The target is a DUF4440 domain-containing protein from an Acidobacteriota bacterium.

Target sequence: MGALEFSSRSQAADRGECKMTEAEVLRMHVDLFNGALKSRAWDQLAAIYSDDYMLVRPDGSVLSKEEVLKDLRVGGLEFKNIEIADTKVRIHGDTAILTAVSRTVTSRQAEATTSHFRLVAVYAAEQGRPRLVHFQSVLLPN

Starting minibinder: SLNSAFFSEPQYEAFNRLLVAARRVAGEPDSRARLEEAAREIIEEFAREGVSEEELEAARRLLDEIIRRFEENGGSREFIDLLWFQLF

Modelled complex:
Amino acid sequence: MGALEFSSRSQAADRGECKMTEAEVLRMHVDLFNGALKSRAWDQLAAIYSDDYMLVRPDGSVLSKEEVLKDLRVGGLEFKNIEIADTKVRIHGDTAILTAVSRTVTSRQAEATTSHFRLVAVYAAEQGRPRLVHFQSVLLPN
Amino acid sequence: SLNSAFFSEPQYEAFNRLLVAARRVAGEPDSRARLEEAAREIIEEFAREGVSEEELEAARRLLDEIIRRFEENGGSREFIDLLWFQLF
């Protein structure tokens, strides 16, 4: 009785399945990803990005992991505050799709502005860990 | 190209300084002239700091392209916001 139950739980864990829940995806995005942006924690951010990460910006430009990390590190943009609302998480197997509305305060040259946008962030399980594989956004009216 | 992934460090600095100036003047009748003045000041400062002529010319081309696109987009704040927002 109990051995079969233990074996089933052990077998799932041994296969390295990432059991992404809404709560875990929100922790990854809000606490870890947005936290790394705000604290300029480049190594933490690099650990969150998948190696095949793709960023699609509202102007239609496309950046890889290495390109976005360079841009953030040397480009002079600082994240002062990140507030998200209207969050939805949709789980499809090993993939989670987060959408939300953001008001993000950034600065350049000590001048701050607020960006209002809808985001799509896609997390996928890679070697038993969620990785950010895609980020895309559209600007919203104020 | 305005894809910042291809900018040199002088181009990043020029870009940041021009975007700040543009955000301040977007929507004003004289916004193009004020941006052209800001761009000249940026390039003159780079020259005084010893930025190479090759990098000065690349920075000039970038700033001129931003100003051209700004005008093509009606001198609007919305265009500057598109260029400002790198993580979306």
């Amino acid at each position: 009785m109990g051995a079969l139950e233990f074996s089933s739980r052990s077998q799932a864990a041994d296969r390295g399945e990432c059991k992404m829940t809404e709560a875990e995806v929100l922790r990854m995005h809000v606490d870890l990803f947005n936290g790394a942006l705000k604290s300029r924690a480049w190594d933490q951010l690099a650990a969150i990005y998948s190696d095949d990460y793709m960023l699609v910006r509202p102007d239609g430009s496309v950046l890889s992991k290495e390109e976005v990390l360079k841009d953030l590190r040397v480009g002079g943009l600082e994240f002062k505050n990140i507030e998200i609302a209207d969050t939805k998480v949709r789980i499809h197997g090993d993939t989670a799709i987060l959408t939300a509305v953001s008001r993000t305060v950034t600065s350049r040259q000590a001048e701050a502005t607020t960006s209002h946008f809808r985001l799509v962030a896609v997390y996928a399980a890679e070697q038993g860990r969620p990785r950010l594989v895609h980020f895309q956004s559209v600007l919203l009216p104020n | 190209s305005l894809n910042s992934a291809f900018f040199s460090e002088p181009q990043y600095e020029a870009f940041n300084r021009l975007l700040v100036a543009a955000r301040r003047v977007a929507g004003e009748p004289d916004s193009r002239a004020r941006l052209e003045e800001a761009a000249r000041e940026i390039i003159e400062e780079f020259a005084r700091e010893g930025v190479s002529e090759e990098e000065l010319e690349a920075a000039r081309r970038l700033l001129d392209e931003i100003i051209r696109r700004f005008e093509e987009n009606g001198g609007s704040r919305e265009f500057i916001d598109l260029l400002w927002f790198q993580l979306f």

Every structure and binding outcome here is a computed prediction, with no assay behind it.

Round 1 mutates binder Ala5 to Trp and Gln86 to Ile. Ala5 rests against target Leu63 and Glu67, while Gln86 lies along target Arg57. The pair is predicted to weaken binding, so the starting design remains the parent, the best so far on which each round builds. Trp5 hydrogen-bonds to Glu67 but leaves Leu63, and Ile86 keeps the old contacts. These small differences do not clearly explain the loss.

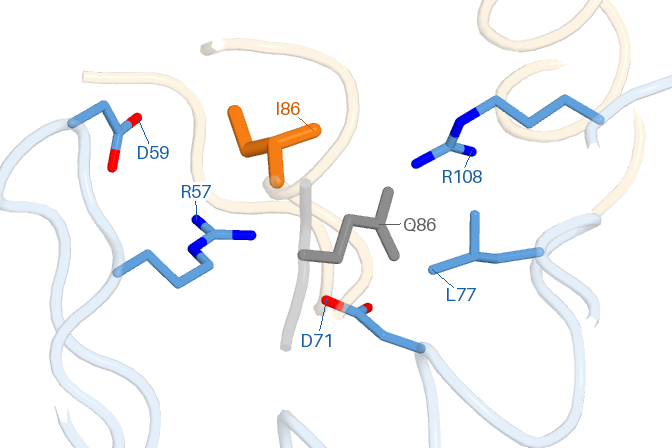
Gln86 to Ile near target Arg57 and Asp59, with the old side chain gray, the new one orange and target residues blue. Dashes in these pictures mark polar contacts in a single prediction; the discussion ignores those that don't recur across predictions.

Round 2 changes binder Leu82 to Pro, Phe85 to Gly and Leu87 to Pro. Leu82 touches target Pro58 and Leu139, Phe85 meets Ser115 and Leu139, and Leu87 meets Phe79. The variant scores far below the parent. Pro82 loses Pro58, Gly85 hardly reaches the target, and Pro87 shifts to Arg57 and Ser137. Removing an aromatic ring and putting proline in the fourth helix are both plausible costs.

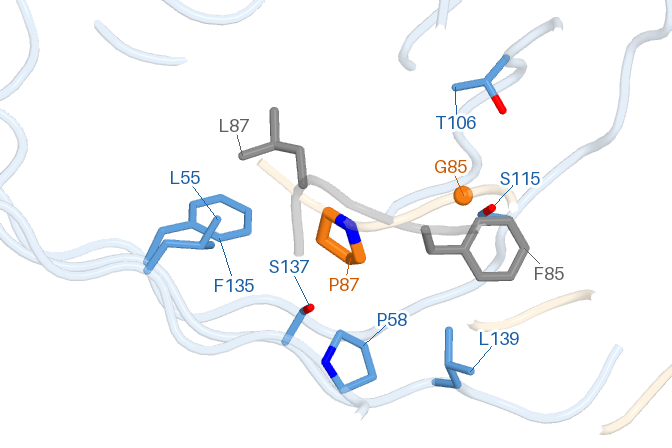
Leu87 to Pro and Phe85 to Gly, with target Pro58, Ser115, Ser137 and Leu139.

In round 3, binder Phe7 to Gln accompanies Val20 to Lys. The Phe7 backbone bonds to target Lys70, and Val20, in the first helix, sits against target Arg108, Gln109 and Glu111. Predicted binding weakens sharply. Lys20 bonds to the Gln109 backbone but leaves Arg108, while binder residues 4, 5 and 7 all lose hydrogen bonds. A loosened N-terminal loop may matter as much as the missing valine.

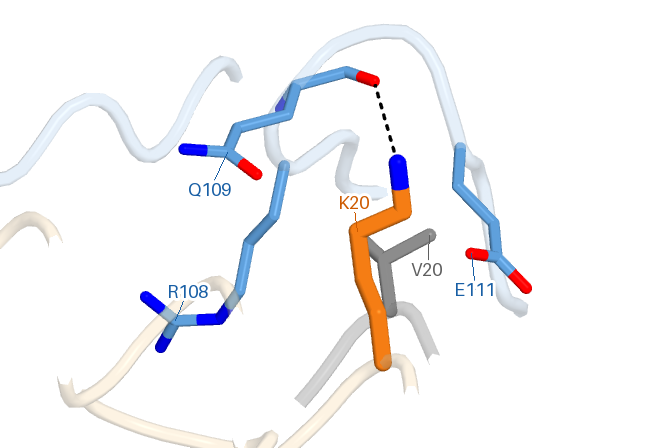
Val20 to Lys beside target Arg108, Gln109 and Glu111.

Round 4 tries binder Val20 to Ser and Leu87 to Ile, the latter at the contact with target Phe79. This design falls far below the parent. Ser20 trades the valine's packing for a hydrogen bond to target Glu111, and Ile87 moves to target Leu77 and Arg57. Both polar replacements at position 20 suggest that nonpolar contact matters there, though neither is tested alone.

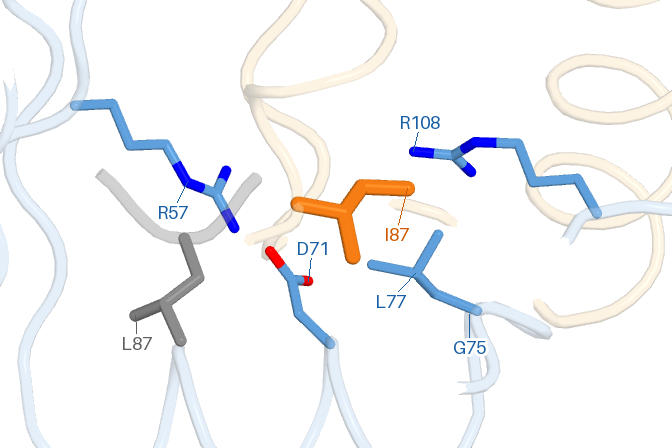
Leu87 to Ile near target Arg57 and Leu77, with the old binder laid onto the new pose.

Round 5 combines binder Arg24 to Met, Gln86 to Arg and Phe88 to Trp. The old residues form a salt bridge with target Glu111, lie along Arg57 and touch Phe117, respectively. Together the mutations are predicted to weaken binding. Trp88 reaches into a hydrophobic pocket lined by target Phe33, Leu37, Phe79 and Phe135. However, Met24 loses the salt bridge, and Arg86, while pairing with target Asp59, brings positive charge close to Arg57. These electrostatic costs may outweigh the added burial.

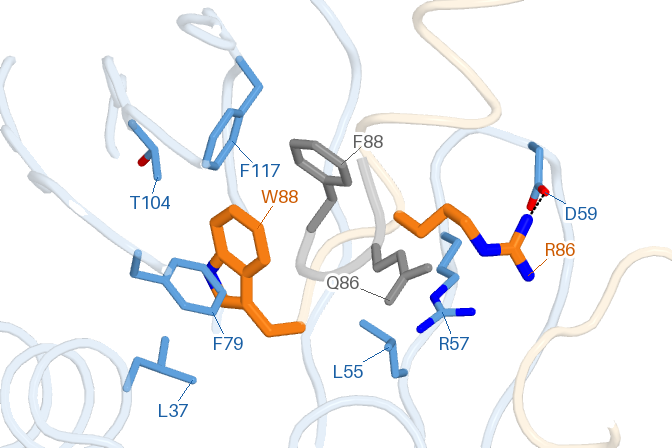
Phe88 to Trp and Gln86 to Arg, with target Leu37, Arg57, Asp59 and Phe79 and the old binder laid onto the new pose.

Round 6 makes binder Leu87 to Pro and Phe88 to Met, replacing residues that touch target Phe79 and Phe117. The result scores above the parent and takes its place. Pro87 lies against target Pro58 and Phe135. Met88 enters the hydrophobic pocket, and its backbone bonds to target Tyr49 and Tyr53. The gain probably reflects a better seated tail, and it suggests that Pro87 alone does not account for round 2.

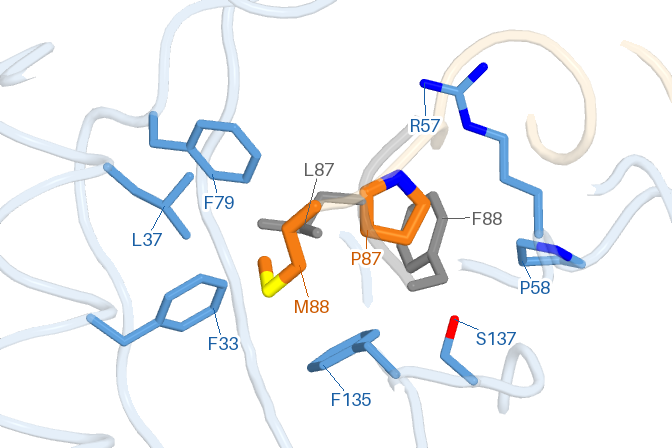
Phe88 to Met and Leu87 to Pro among target Phe33, Leu37, Pro58, Phe79 and Phe135.

Round 7 changes binder Arg23 to Lys and Pro87 to Gly. Arg23 hydrogen-bonds to target Thr113, and Pro87 has its new contacts with Pro58 and Phe135. The pair is predicted to strengthen binding and is carried forward. Lys23 adds a salt bridge to target Glu111 and a bond to the Ala112 backbone, whereas Gly87 only grazes the target. Either the lysine's contacts or a more flexible tail could be responsible.

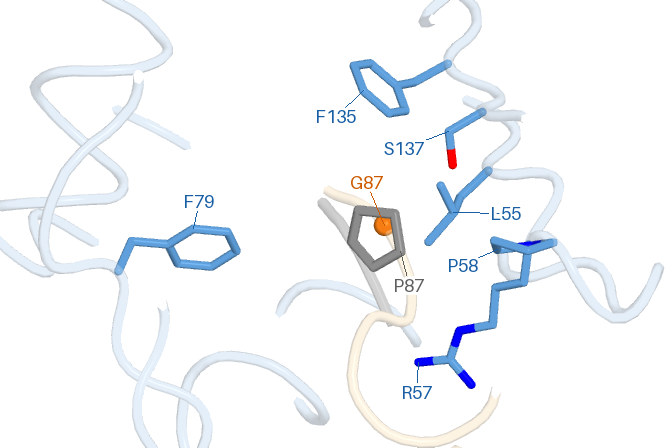
Pro87 to Gly near target Leu55, Pro58, Phe79 and Phe135.

In round 8, binder Lys23 to Leu is paired with Leu82 to Val. Lys23 holds the contacts just described, and Leu82 touches target Pro58, Asp59 and Leu139. The variant scores level with the parent, which is retained. Val82 keeps the same partners. Leu23 loses the lysine's bonds, so these seem dispensable, although a new bond from binder Arg77 to target Thr113 may compensate.

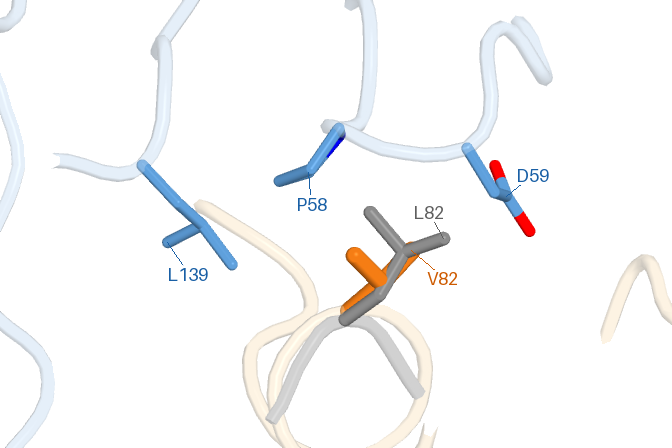
Leu82 to Val against target Pro58, Asp59 and Leu139.

Round 9 brings binder Ser4 to Thr, Phe6 to Ser and Met88 to Val. Ser4 bonds to target Arg57 and Asp71, Phe6 brushes Glu67, and Met88 occupies the pocket. Predicted binding strengthens, making this the new parent. Thr4 preserves both bonds and Ser6 stays peripheral. Val88 keeps the tyrosine bonds and exchanges target Phe33 and Phe135 for Val68 and Leu72. Binder Ser1 and Leu2 also settle near target Asp59, so either end of the chain may supply the gain.

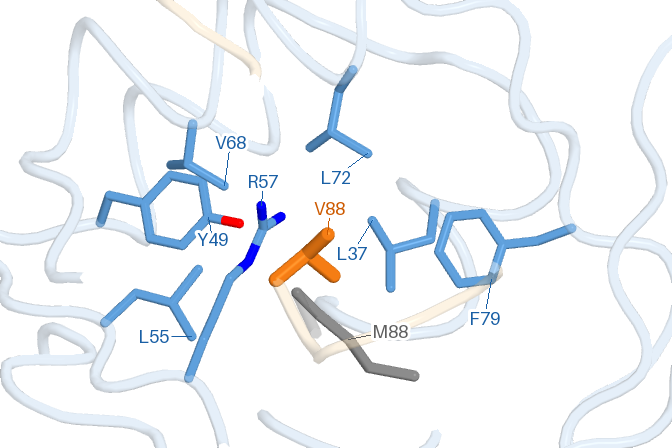
Met88 to Val among target Leu37, Tyr49, Val68, Leu72 and Phe79.

Round 10 tests binder Glu78 to Arg and Leu82 to Met. Glu78 skims target Leu139, while Leu82 contacts both Leu139 and Pro58. Predicted binding is essentially unchanged, and the parent stays. Arg78 bonds to the Leu139 backbone as Met82 shifts from Leu139 toward target Asp59, perhaps an even exchange.

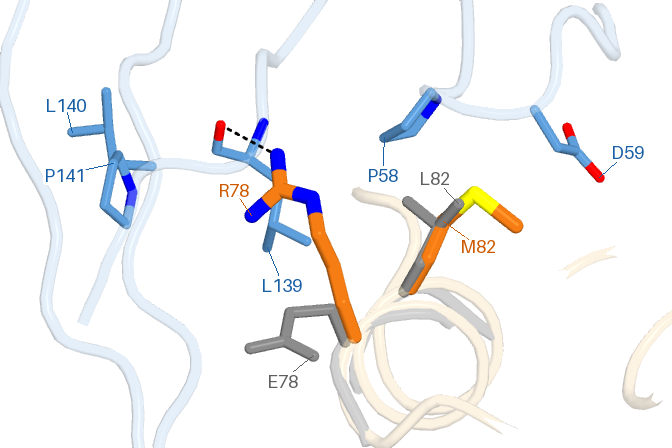
Leu82 to Met and Glu78 to Arg near target Pro58, Asp59 and Leu139.

Round 11 repeats binder Glu78 to Arg, now with Asp81 to Gln. The old residues lie at the fringe of target Leu139 and Thr113. The design scores about the same as the parent and is not kept. Arg78 again bonds to Leu139, and Gln81 makes only glancing contact. Extra bonds at this edge appear to be worth little.

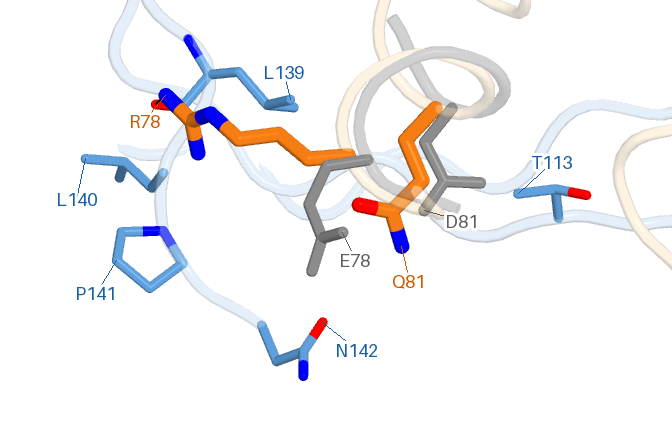
Glu78 to Arg and Asp81 to Gln near target Thr113, Leu139 and Asn142.

Round 12 joins binder Asn16 to Asp with Asp81 to Gln. Asn16 bonds to target Arg108 and the Gly75 backbone, and Asp81 is marginal. The prediction hardly moves, leaving the parent in place. Asp16 forms a salt bridge with Arg108 and bonds to the target Gly76 backbone, while Gln81 bonds to the target Thr114 backbone. Aspartate probably does much the same bridging job as asparagine.

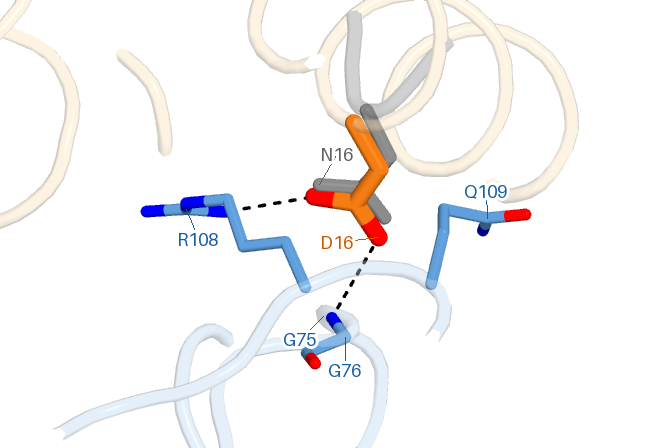
Asn16 to Asp beside target Gly75, Gly76 and Arg108.

In round 13 the binder takes Thr4 to Arg and Lys23 to Arg. Thr4 bonds to target Arg57 and Asp71, and Lys23 to Ala112 and Thr113. The mutations are predicted to weaken binding greatly. Arg23 still bonds to Thr113, but Arg4 finds no stable partner, and binder residues 1 to 3 lose contacts too. Since position 23 has tolerated leucine, the likelier cause is replacing a small hydroxyl with a long cation near Arg57.

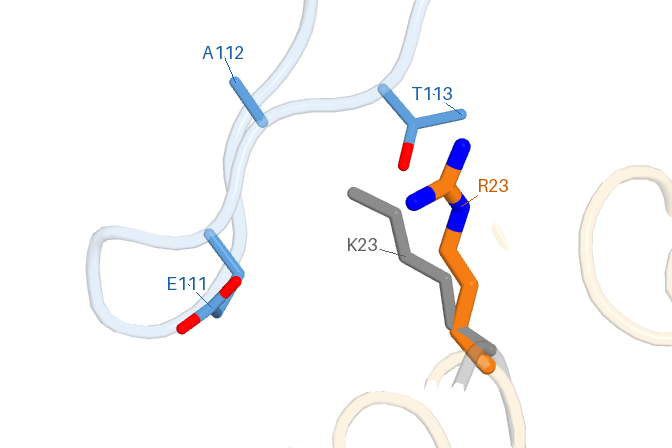
Lys23 to Arg beside target Glu111, Ala112 and Thr113.

Round 14 mutates binder Asn16 to Thr and Gln86 to Tyr. Asn16 links target Gly75 and Arg108, while Gln86 now lies along target Arg57 and Pro58 and bonds to both the side chain and backbone of Asp59. The variant scores far below the parent. Thr16 loses the bond to Arg108, and Tyr86 retains only Arg57. Either loss of well-placed polar contacts could explain the drop.

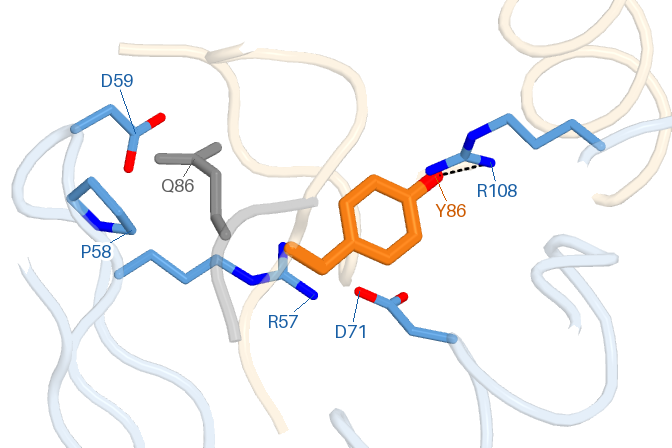
Gln86 to Tyr near target Arg57, Pro58 and Asp59.

Round 15 introduces binder Ser6 to Arg, Arg17 to Glu and Gly87 to Val. The first two positions only brush target Lys70 and Gln109, and the Gly87 backbone bonds to target Arg57. This combination scores below the parent. Arg6 and Glu17 remain peripheral, though binder Glu13 loses its bond to Gln109. Val87 gives up Arg57 for target Asp71, Leu72, Leu77 and Phe79. Its branched side chain may displace the tail, as binder Phe85 and Gln86 both lose some packing.

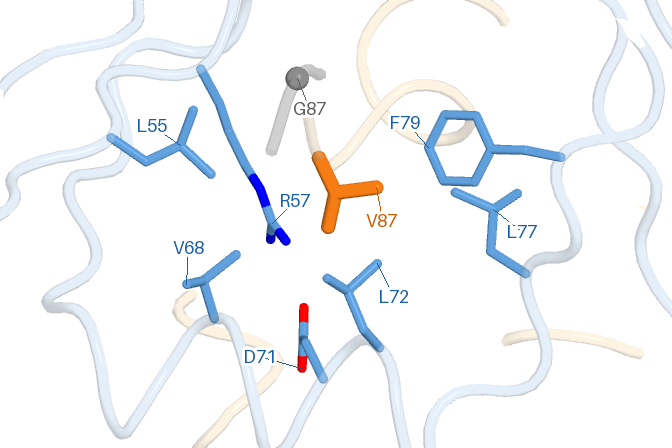
Gly87 to Val among target Arg57, Asp71, Leu72, Leu77 and Phe79.

Round 16 changes binder Ser1 to Asn and Trp84 to Gln. Ser1 rests on target Asp59, Gly60 and Ser61. Trp84 bonds to target Thr106 and Arg108 and spreads across Ser107, Glu111 and Thr113. Predicted binding is much weaker. Asn1 disengages, while Gln84 keeps the hydrogen bonds but covers only Arg108. The indole's broad surface probably matters, although the N-terminus loosens as well.

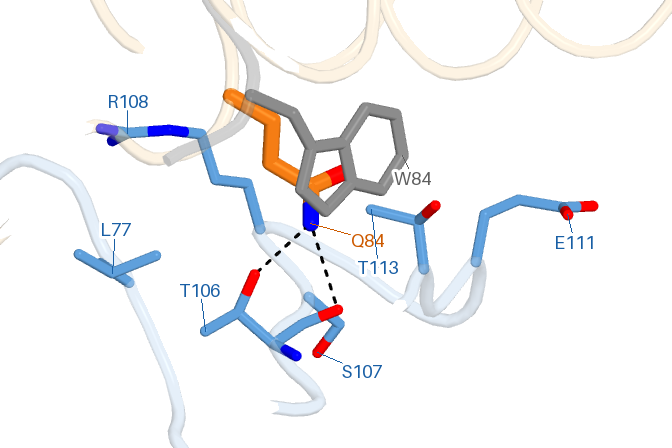
Trp84 to Gln beside target Thr106, Arg108, Glu111 and Thr113.

The best design is the parent from round 9, which carries Ser4 to Thr, Phe6 to Ser, Arg23 to Lys, Leu87 to Gly and Phe88 to Val. It scores far above the start, with a confidently predicted interface.

Final sequence: SLNTASFSEPQYEAFNRLLVAAKRVAGEPDSRARLEEAAREIIEEFAREGVSEEELEAARRLLDEIIRRFEENGGSREFIDLLWFQGV

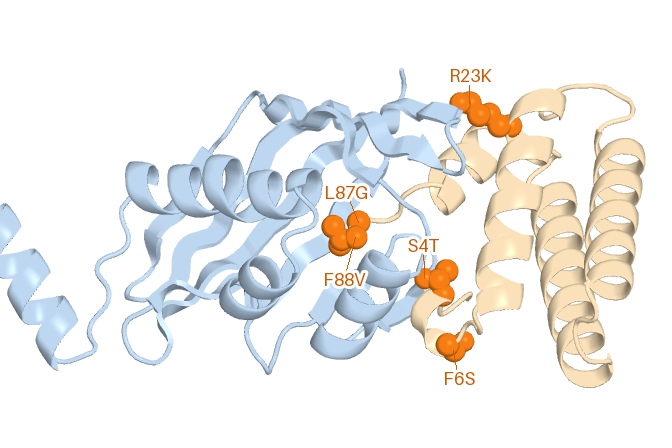
The final complex, with the target pale blue, the binder pale orange and side chains that differ from the start as orange spheres.

Because mutations always come in groups, the preferences at single positions are inferences. The predictions favor a binder tail that ends in an aliphatic residue, Val or Met at position 88, inside the target pocket around Leu37 and Phe79, with its backbone bonded to target Tyr49 and Tyr53. Leading into it, they favor glycine at binder position 87, glutamine at 86 beside target Asp59, and the aromatic surfaces of Phe85 and Trp84.

Elsewhere on the binder, they favor a small hydroxyl at position 4 for target Arg57 and Asp71, Asn or Asp at 16 for target Arg108, nonpolar valine at 20, and Arg24 opposite target Glu111. Binder positions 23, 78 and 81 appear forgiving, and 82 accepts several aliphatic side chains. The changes to avoid are positive charge near target Arg57, branched residues at binder position 87, proline at 82, and trading broad nonpolar contact for an isolated hydrogen bond.